A glutamate on a loop of the target was the most distinctive residue of this site, its carboxylate ringed by polar side chains from the antibody's light chain. The target was a YutD family protein from the Terrabacteria group, possibly a single domain of it, and the binder was an antibody Fv. Every structure and binding outcome here was computed, and none was measured.

Target: MIIVNGKVFELVKEYREAFNEQVFREKYTEALDKYDVIVGDISSNILRLKGFTTKDPTSPNYVKNIPDYINESCNYNCPYFILKRVKNNE

Starting design: VH: QVQLVQSGAEVKKPGASVKVSCKASGYTFDSYDISWVRQAPGQGIEWMGWINPYLDIANYAQKVQGRVTMTTDRSTSTAYMDLRSLRSDDTAVYYCARERTIPTSSDPDTAGMNVWGQGTTVTVSS VL: DVVMTQSPLSLPVTLGQPASISCRSSQSLQSSNGNNYLNWFQQRPGQSPRRLIYKGSNRASGVPDRFSGSGSGTDFTLKISRVEAEDVGFYYCMQSYSLPYTFGGGTKVEIK

Here is the predicted structure of the unmutated complex.
């Protein structure tokens, strides 16, 4: 679905139409390459990206922490999206 | 045919817990969220939260935060809602509904709970 | 939380005549992309809710074309062009713009 830096992502969740492919590509950095889940949120009209993993339950970036991240880091009614990597990590 | 079938009616005492099941069929379970709502007698409809079965993550309405846990079993295509520390004002019909937030050109149907279960009556009385 | 106000609370109608239900939100449901996050549901006696309209004006699959939705921002309307006996029941609006999703209080449609 979405290809960036040779990696394939699938849009899993989108709240309030937060996902814009061009803006995502502009904000993507190689620091995210190690994660198989990416959360994007729009706070104060700025897209932020945060990497998460399905593979290490002890990680502070484990996917079970996504709801806490969204609830604590987003202002009320914050648009957000969740991408999952589907190639090379499946 | 898309269908959500819920577990049967429950009668509980204050302080107890209830777990309602919602078995899905006729679609790819992982492709949709499940929302839970309730409708108290003579009252409006209240949203309780959603769960994404693909990532197994949930978000809860503040009113029930701390008392509710939503889970799924992907192998049986079943969603669960566990409500603890029951009070008399938790008496309601509980519904599961599926939701898809990602539109496609062939299926523009998005957020808004497009298929509902039949409902599960939970009665909390001493 | 977004407050959803429906009117009327009770709507007796004559078969074959039009019906109109209003829903007003305490804040705009329109996104920057122009979409209105407003849904309409029908709950027939003894049944679970059924979605009629999504995004303010889009008819859900399998919904008869006598149902239509209109409005934007804070003011929305569900119309039934010619009421049939099977249209008896409760109608609810719901906003899906912000969490928690919230419903209007409902409108009871009945044949007089």
């Amino acid at each position: 679905m979405i290809i960036v830096n040779g990696k394939v992502f699938e849009l899993v969740k989108e709240y309030r139409e937060a996902f814009n492919e061009q803006v995502f590509r502009e904000k993507y950095t190689e620091a995210l390459d190690k994660y198989d889940v990416i959360v994007g949120d729009i706070s104060s009209n700025i897209l932020r990206l945060k990497g998460f993993t399905t593979k290490d339950p002890t990680s502070p970036n484990y996917v079970k922490n996504i709801p806490d991240y969204i609830n604590e880091s987003c202002n009320y009614n914050c648009p957000y999206f969740i991408l999952k990597r589907v190639k090379n990590n499946e | 045919q898309v269908q959500l079938v819920q577990s049967g009616a429950e009668v509980k005492k204050p302080g107890a817990s209830v777990k309602v099941s919602c078995k899905a069929s006729g679609y790819t379970f992982d492709s949709y969220d499940i929302s839970w709502v309730r409708q108290a007698p003579g009252q409006g409809i209240e949203w309780m939260g959603w769960i994404n079965p693909y990532l197994d993550i949930a978000n809860y309405a503040q009113k029930v935060q701390g008392r509710v846990t939503m889970t799924t079993d992907r192998s049986t295509s079943t969603a669960y809602m566990d409500l603890r520390s029951l009070r008399s004002d938790d008496t309601a019909v509980y519904y599961c509904a599926r939701e898809r937030t990602i539109p496609t050109s062939s299926d523009p149907d998005t957020a808004g709970m497009n298929v509902w279960g039949q409902g599960t009556t939970v009665t909390v009385s001493s | 939380d977004v407050v959803m106000t429906q009117s009327p609370l009770s709507l007796p109608v004559t078969l074959g005549q039009p019906a109109s239900i209003s829903c007003r939100s305490s804040q705009s449901l329109q996104s920057s992309n122009g979409n209105n996050y407003l849904n309409w549901f029908q709950q027939r006696p003894g049944q679970s809710p059924r979605r009629l309209i999504y995004k303010g004006s889009n008819r859900a699959s399998g919904v008869p074309d006598r149902f239509s939705g209109s409005g934007s921002g804070t003011d929305f309307t569900l119309k039934i062009s010619r009421v049939e006996a099977e249209d008896v029941g409760f109608y609810y609006c719901m906003q899906s713009y912000s969490l928690p999703y919230t419903f209007g209080g409902g409108t009871k449609v009945e044949i007089k």

Numbering ran sequentially along each chain rather than by an antibody scheme. Binder residues are marked VH or VL, and unmarked residues belong to the target.

At the start, that glutamate, E17, took hydrogen bonds from VL N33, N35 and Y37 and formed a salt bridge with VL K55. Beside it, VL CDR3 met Y15, R16 and N77. On the preceding strand, K13 paired with VH D33 and lay against VH W50. VH CDR2 stretched from V12 and K84 to a helical patch comprising K64, I66, P67 and N71. Each mutant was made from the reference, the best design up to that point.

Swapping N to M at VH position 52 and A to L at VH position 58 was predicted to weaken binding. Methionine settled against V12, which the asparagine had only grazed, while leucine stayed as marginal to P67 as alanine had been. VH L55 picked up V37, but VH N59 lost its hydrogen bond to N71. The added nonpolar contact may not have repaid that loss, though neither swap could be blamed alone.

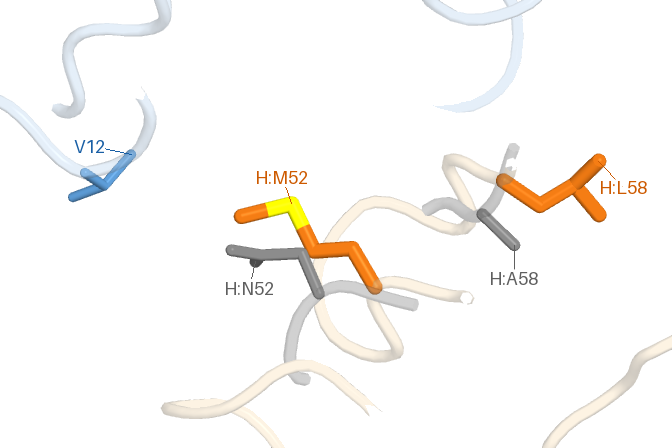
VH N to M at 52 and A to L at 58 near V12, with old side chains in gray, new ones in orange and target residues in blue. The close-ups each come from a single predicted structure, whose polar contacts are dashed; the text goes by what most predictions agree on, which may be fewer bonds.

With W to A at VH position 50 and A to V at VH position 58, the mutant was modelled as a weaker binder than the reference. Tryptophan had offered K13 a broad ring to lie on, whereas alanine made no lasting contact. Valine merely brushed P67. The VH D56 backbone hydrogen bond to K64 and the VH N59 bond to N71 both disappeared, suggesting that the loop as a whole sat less well.

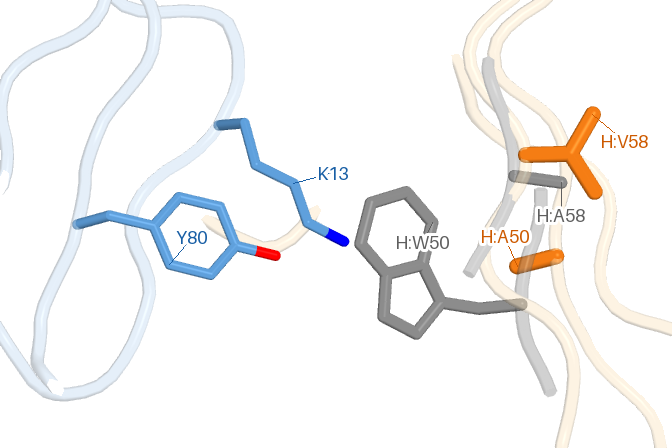
VH W to A at 50 and A to V at 58, shown with K13 and Y80.

For Y to W at VH position 54, affinity was estimated to be far lower than that of the reference. Tyrosine had rested against V12 and K84. The mutant could not be placed reliably on the target, so there were no new contacts to read, and a poor fit of the larger ring remained a guess.

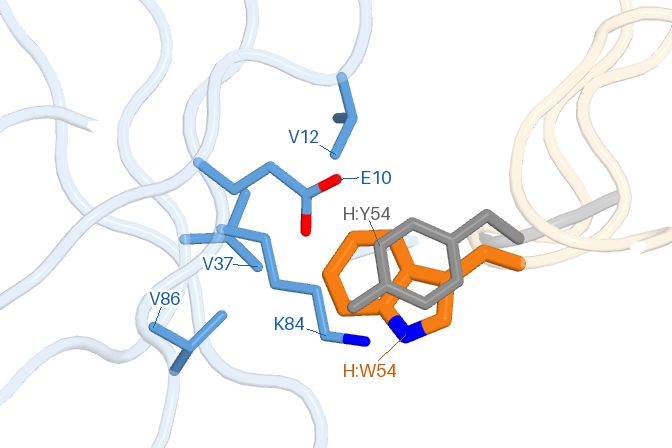
VH Y to W at 54, shown with E10, V12, V37, K84 and V86.

After W to Y at VH position 50, predicted recognition of the target was poorer. The smaller ring only skimmed K13, VH N59 again let go of N71, and VL L99 came off Y15. Together with the alanine mutant, this suggested that the full breadth of tryptophan was needed to cover the lysine's hydrocarbon stem and support the neighboring contacts.

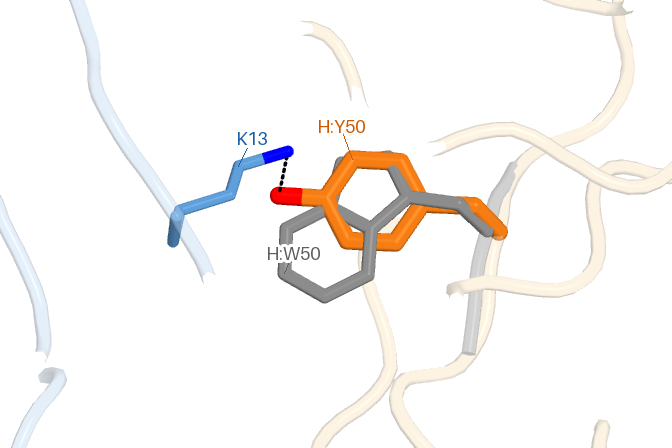
VH W to Y at 50 beside K13, with the old binder laid onto the new pose.

The mutant with I to V at VH position 102 and Y to F at VL position 97 was expected to bind more avidly than the reference. Valine kept the isoleucine's contacts with L11, V12 and K13. Phenylalanine still lay against R16 and kept the backbone hydrogen bond to Y15, but gave up the tyrosine's hydrogen bond to R16. VL L99 also lost its side-chain contact with Y15. These changes did not explain the gain, and the credit could not be divided. Both swaps were carried forward.

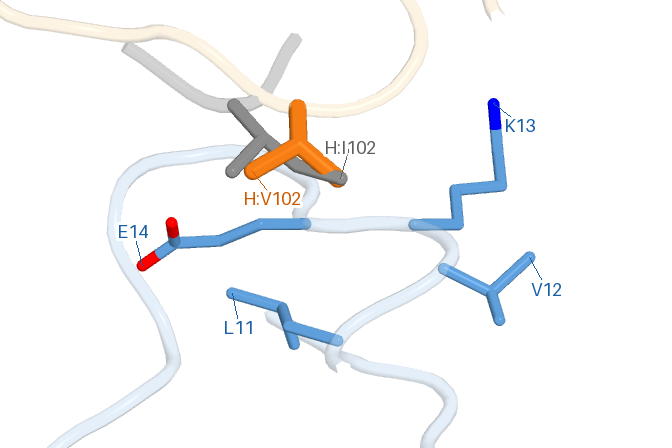
VH I to V at 102, shown with L11, V12, K13 and E14.

D to Y at VH position 33 plus F to W at VL position 97, against the new reference: far worse predicted binding. No dependable complex emerged. The first swap removed the negative charge that had paired with K13, and the second enlarged the ring beside R16. Losing the salt bridge was a plausible cause, but it was not tested separately.

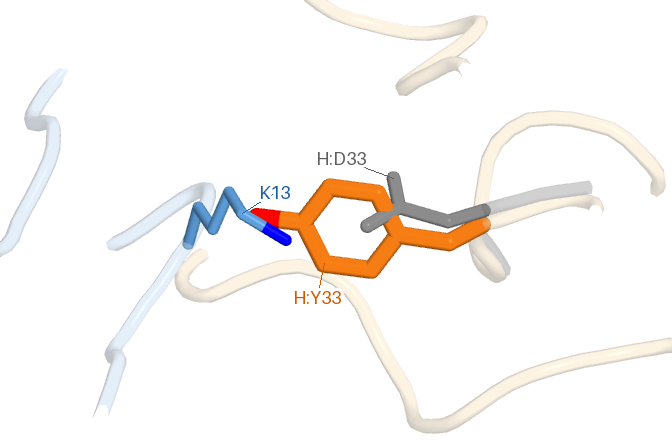
VH D to Y at 33 beside K13, with the mutant laid onto the earlier design's pose.

On its own, A to F at VH position 58 was predicted to weaken binding. Phenylalanine made no more of P67 than alanine had. Farther along the loop, VH Y54 lost a hydrogen bond it had been making to E10, and both it and VH L55 left V12. The extra bulk seemed to disturb CDR2 without finding any target surface of its own.

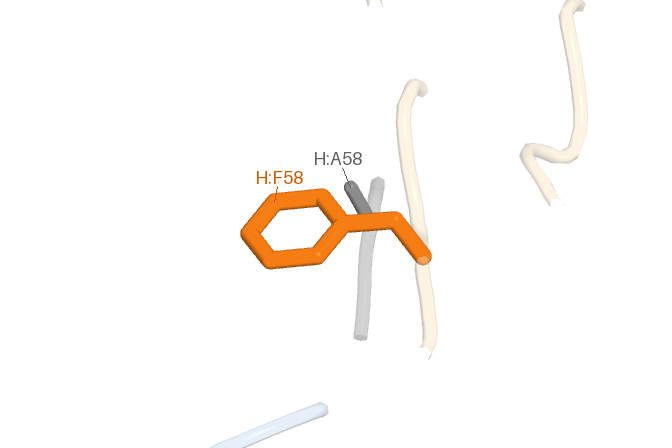
VH A to F at 58, with no target residue close enough to be drawn.

With T to R at VH position 104, the mutant was modelled as a stronger binder than the reference. Neither side chain held a persistent contact with the target. Elsewhere, VL L99 returned to Y15, while VL F97 lost its backbone hydrogen bond to that residue. A positive charge in the neighborhood of E14 and E17 might have helped at a distance, but no salt bridge supported that reading. The arginine joined the reference.

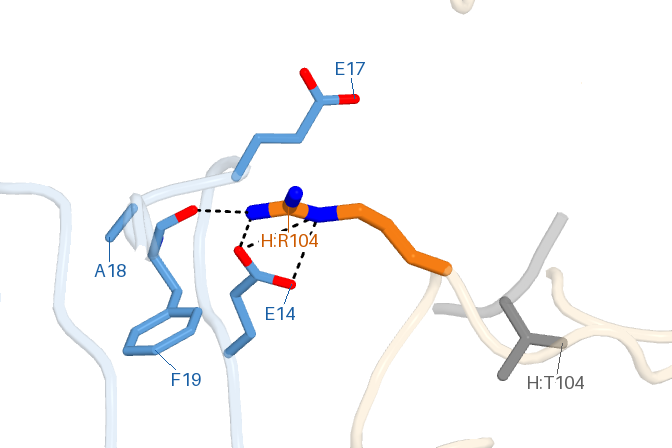
VH T to R at 104, shown with E14, E17, A18 and F19.

For L to F at VL position 99, affinity was estimated to be higher than that of the reference. Like leucine, phenylalanine lay against Y15 and made a backbone hydrogen bond to it. With the partners unchanged, the likely difference was the quality of the fit, since a flat aromatic ring can cover a tyrosine more fully than a branched chain does. This swap was kept.

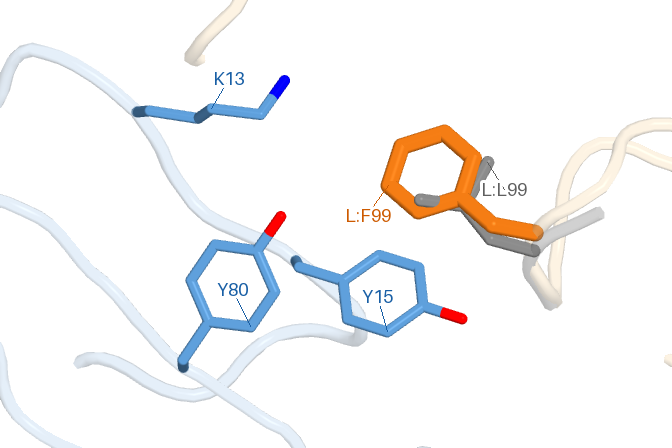
VL L to F at 99, shown with K13, Y15 and Y80.

When Y to W at VH position 54 was tried on this updated reference, predicted recognition was poorer. This time the complex could be read. Tryptophan kept K84 but traded V12 for V37 and the target's T54. VH L55 shifted from V12 to V63, VH D56 added contact with K64, and VH N59 lost N71. The larger ring apparently drew the loop away from V12, and the new contacts did not compensate.

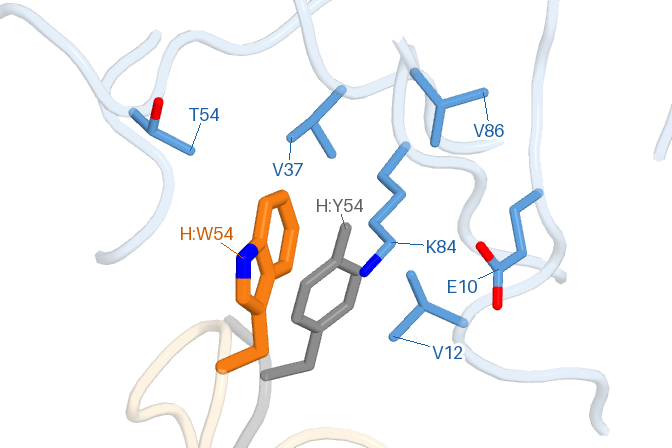
VH Y to W at 54, shown with E10, V12, V37, T54, K84 and V86.

The mutant with L to A at VH position 55 and A to F at VH position 58 was expected to bind far less avidly than the reference. Its position on the target was too uncertain to assign contacts. Leucine had covered V12, a job alanine was probably too short for. Phenylalanine at 58 had already been unfavorable alone, so the two costs may have compounded.

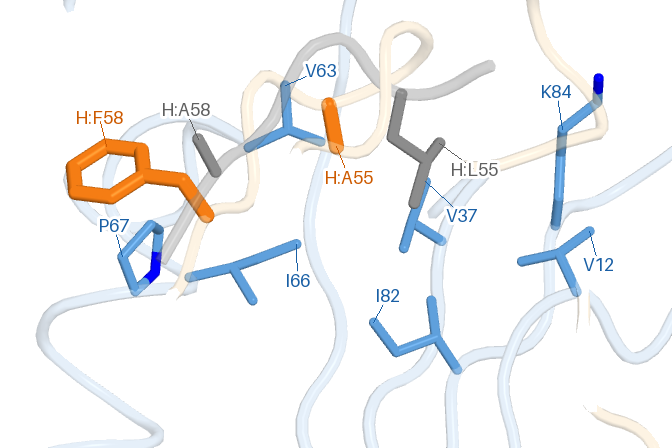
VH L to A at 55 and A to F at 58, shown with V12, V37, V63, I66, P67, I82 and K84.

S to T at VL position 31, against the reference: about the same predicted binding. Serine was hydrogen-bonded to E17 in the reference, and threonine preserved that bond while adding some close contact with the glutamate. VH Y54 also came against E10. Keeping the hydroxyl seemed to be enough, with the extra methyl bringing no clear benefit, and serine stayed.

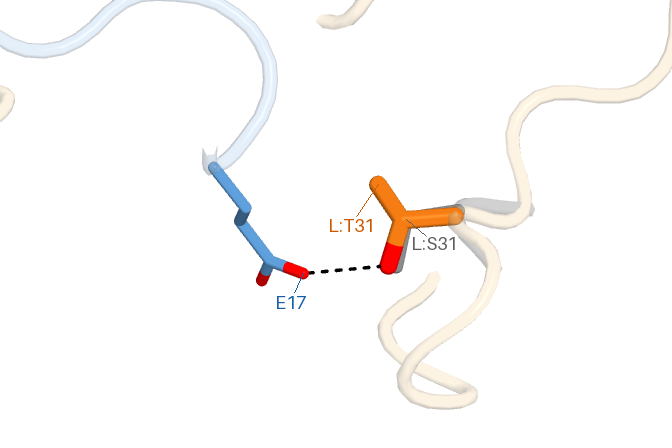
VL S to T at 31 beside E17.

Swapping A to H at VH position 58 and Y to W at VL position 37 was predicted to weaken binding sharply. Histidine stayed at the fringe of P67. Tryptophan still touched E17 but, lacking the tyrosine's hydroxyl, no longer hydrogen-bonded to it. VH N59 lost N71, and the hydrogen bond to N77 passed from VL S98 to the VL F99 backbone. Polar contacts had thus gone on both chains, and either swap could have contributed.

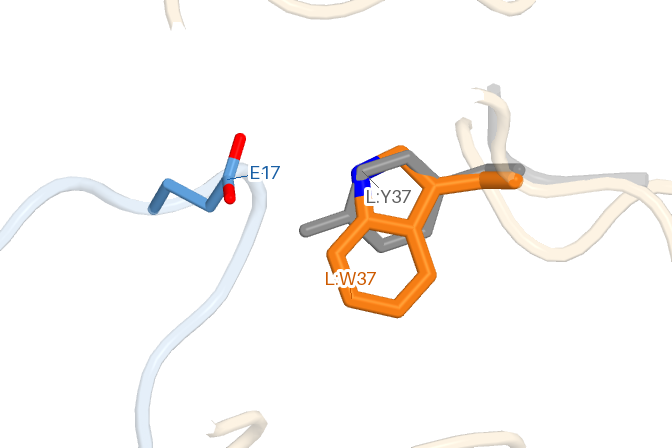
VL Y to W at 37 beside E17.

With Y to F at VH position 54 and F to W at VL position 97, the mutant was modelled as a weaker binder than the reference. Phenylalanine kept both V12 and K84. Tryptophan retained R16 and reached on to E17, while VL N33 lost its close packing with E17 and VL S98 lost its hydrogen bond to N77. Those losses pointed toward crowding in VL, although a cost from the missing VH hydroxyl could not be excluded.

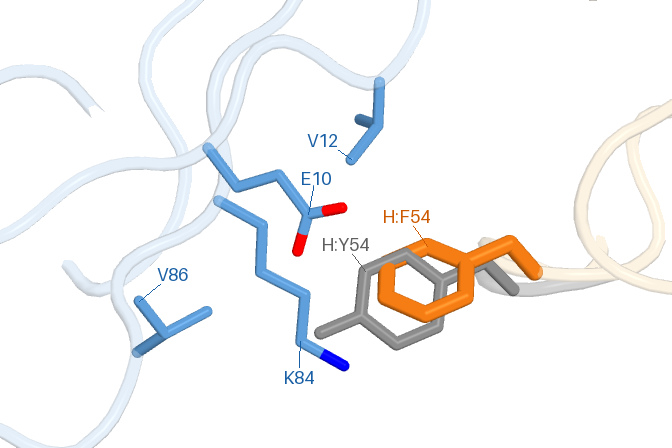
VH Y to F at 54, shown with E10, V12, K84 and V86.

For N to L at VH position 59, affinity was estimated to be far lower than that of the reference. Asparagine had hydrogen-bonded to N71, whereas leucine, similar in size but nonpolar, leaned on P67 instead. VH L55 left V12, VH D56 added contact with K64, and N77 again switched from VL S98 to the VL F99 backbone. This single swap was the most direct sign that the amide pairing with N71 helped hold the interface in register.

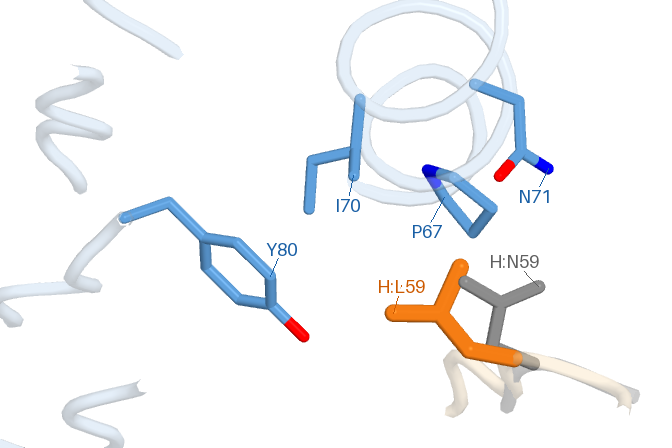
VH N to L at 59, shown with P67, I70, N71 and Y80.

The best design overall carried I to V at VH 102, T to R at VH 104, Y to F at VL 97 and L to F at VL 99. It was predicted to bind far better than the starting design, with a confidently modelled interface.

Final design: VH: QVQLVQSGAEVKKPGASVKVSCKASGYTFDSYDISWVRQAPGQGIEWMGWINPYLDIANYAQKVQGRVTMTTDRSTSTAYMDLRSLRSDDTAVYYCARERTVPRSSDPDTAGMNVWGQGTTVTVSS VL: DVVMTQSPLSLPVTLGQPASISCRSSQSLQSSNGNNYLNWFQQRPGQSPRRLIYKGSNRASGVPDRFSGSGSGTDFTLKISRVEAEDVGFYYCMQSFSFPYTFGGGTKVEIK

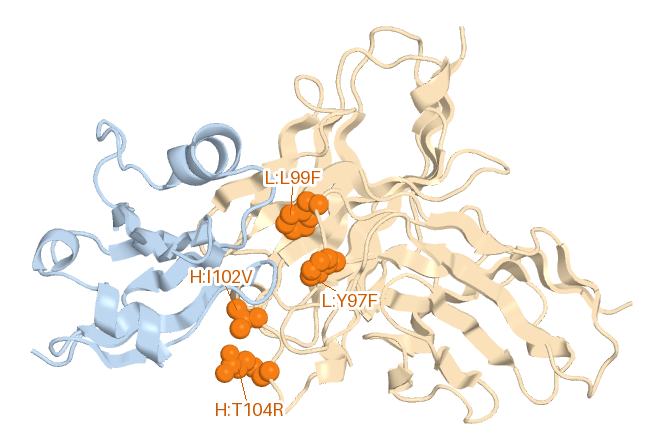
The whole final complex, with the target in pale blue, the binder in pale orange and side chains that differ from the start as orange spheres.

Taken together, the predictions favored polar partners for the target's polar anchors. E17 was served by hydrogen-bond donors at VL 31 (serine or threonine), 33, 35 and 37, and N71 by asparagine at VH 59. K13 sat between aspartate at VH 33 and tryptophan at VH 50. K64 paired with VH D56 and N77 with VL S98, though neither binder position was varied.

For packing, the predictions favored tyrosine at VH 54 and leucine at VH 55 over V12, and phenylalanine at VL 99 against Y15. Valine at VH 102 and phenylalanine at VL 97 were favored as a pair, and arginine at VH 104 helped without a lasting contact. They argued against shrinking VH 50, placing tryptophan at VH 54 and enlarging the alanine at VH 58. Tryptophan at VL 37 or 97 was also suspect, though seen only alongside other swaps. Above all, every mutant seen to lose the bond between VH N59 and N71 had poorer predicted binding, whatever contact it gained in exchange.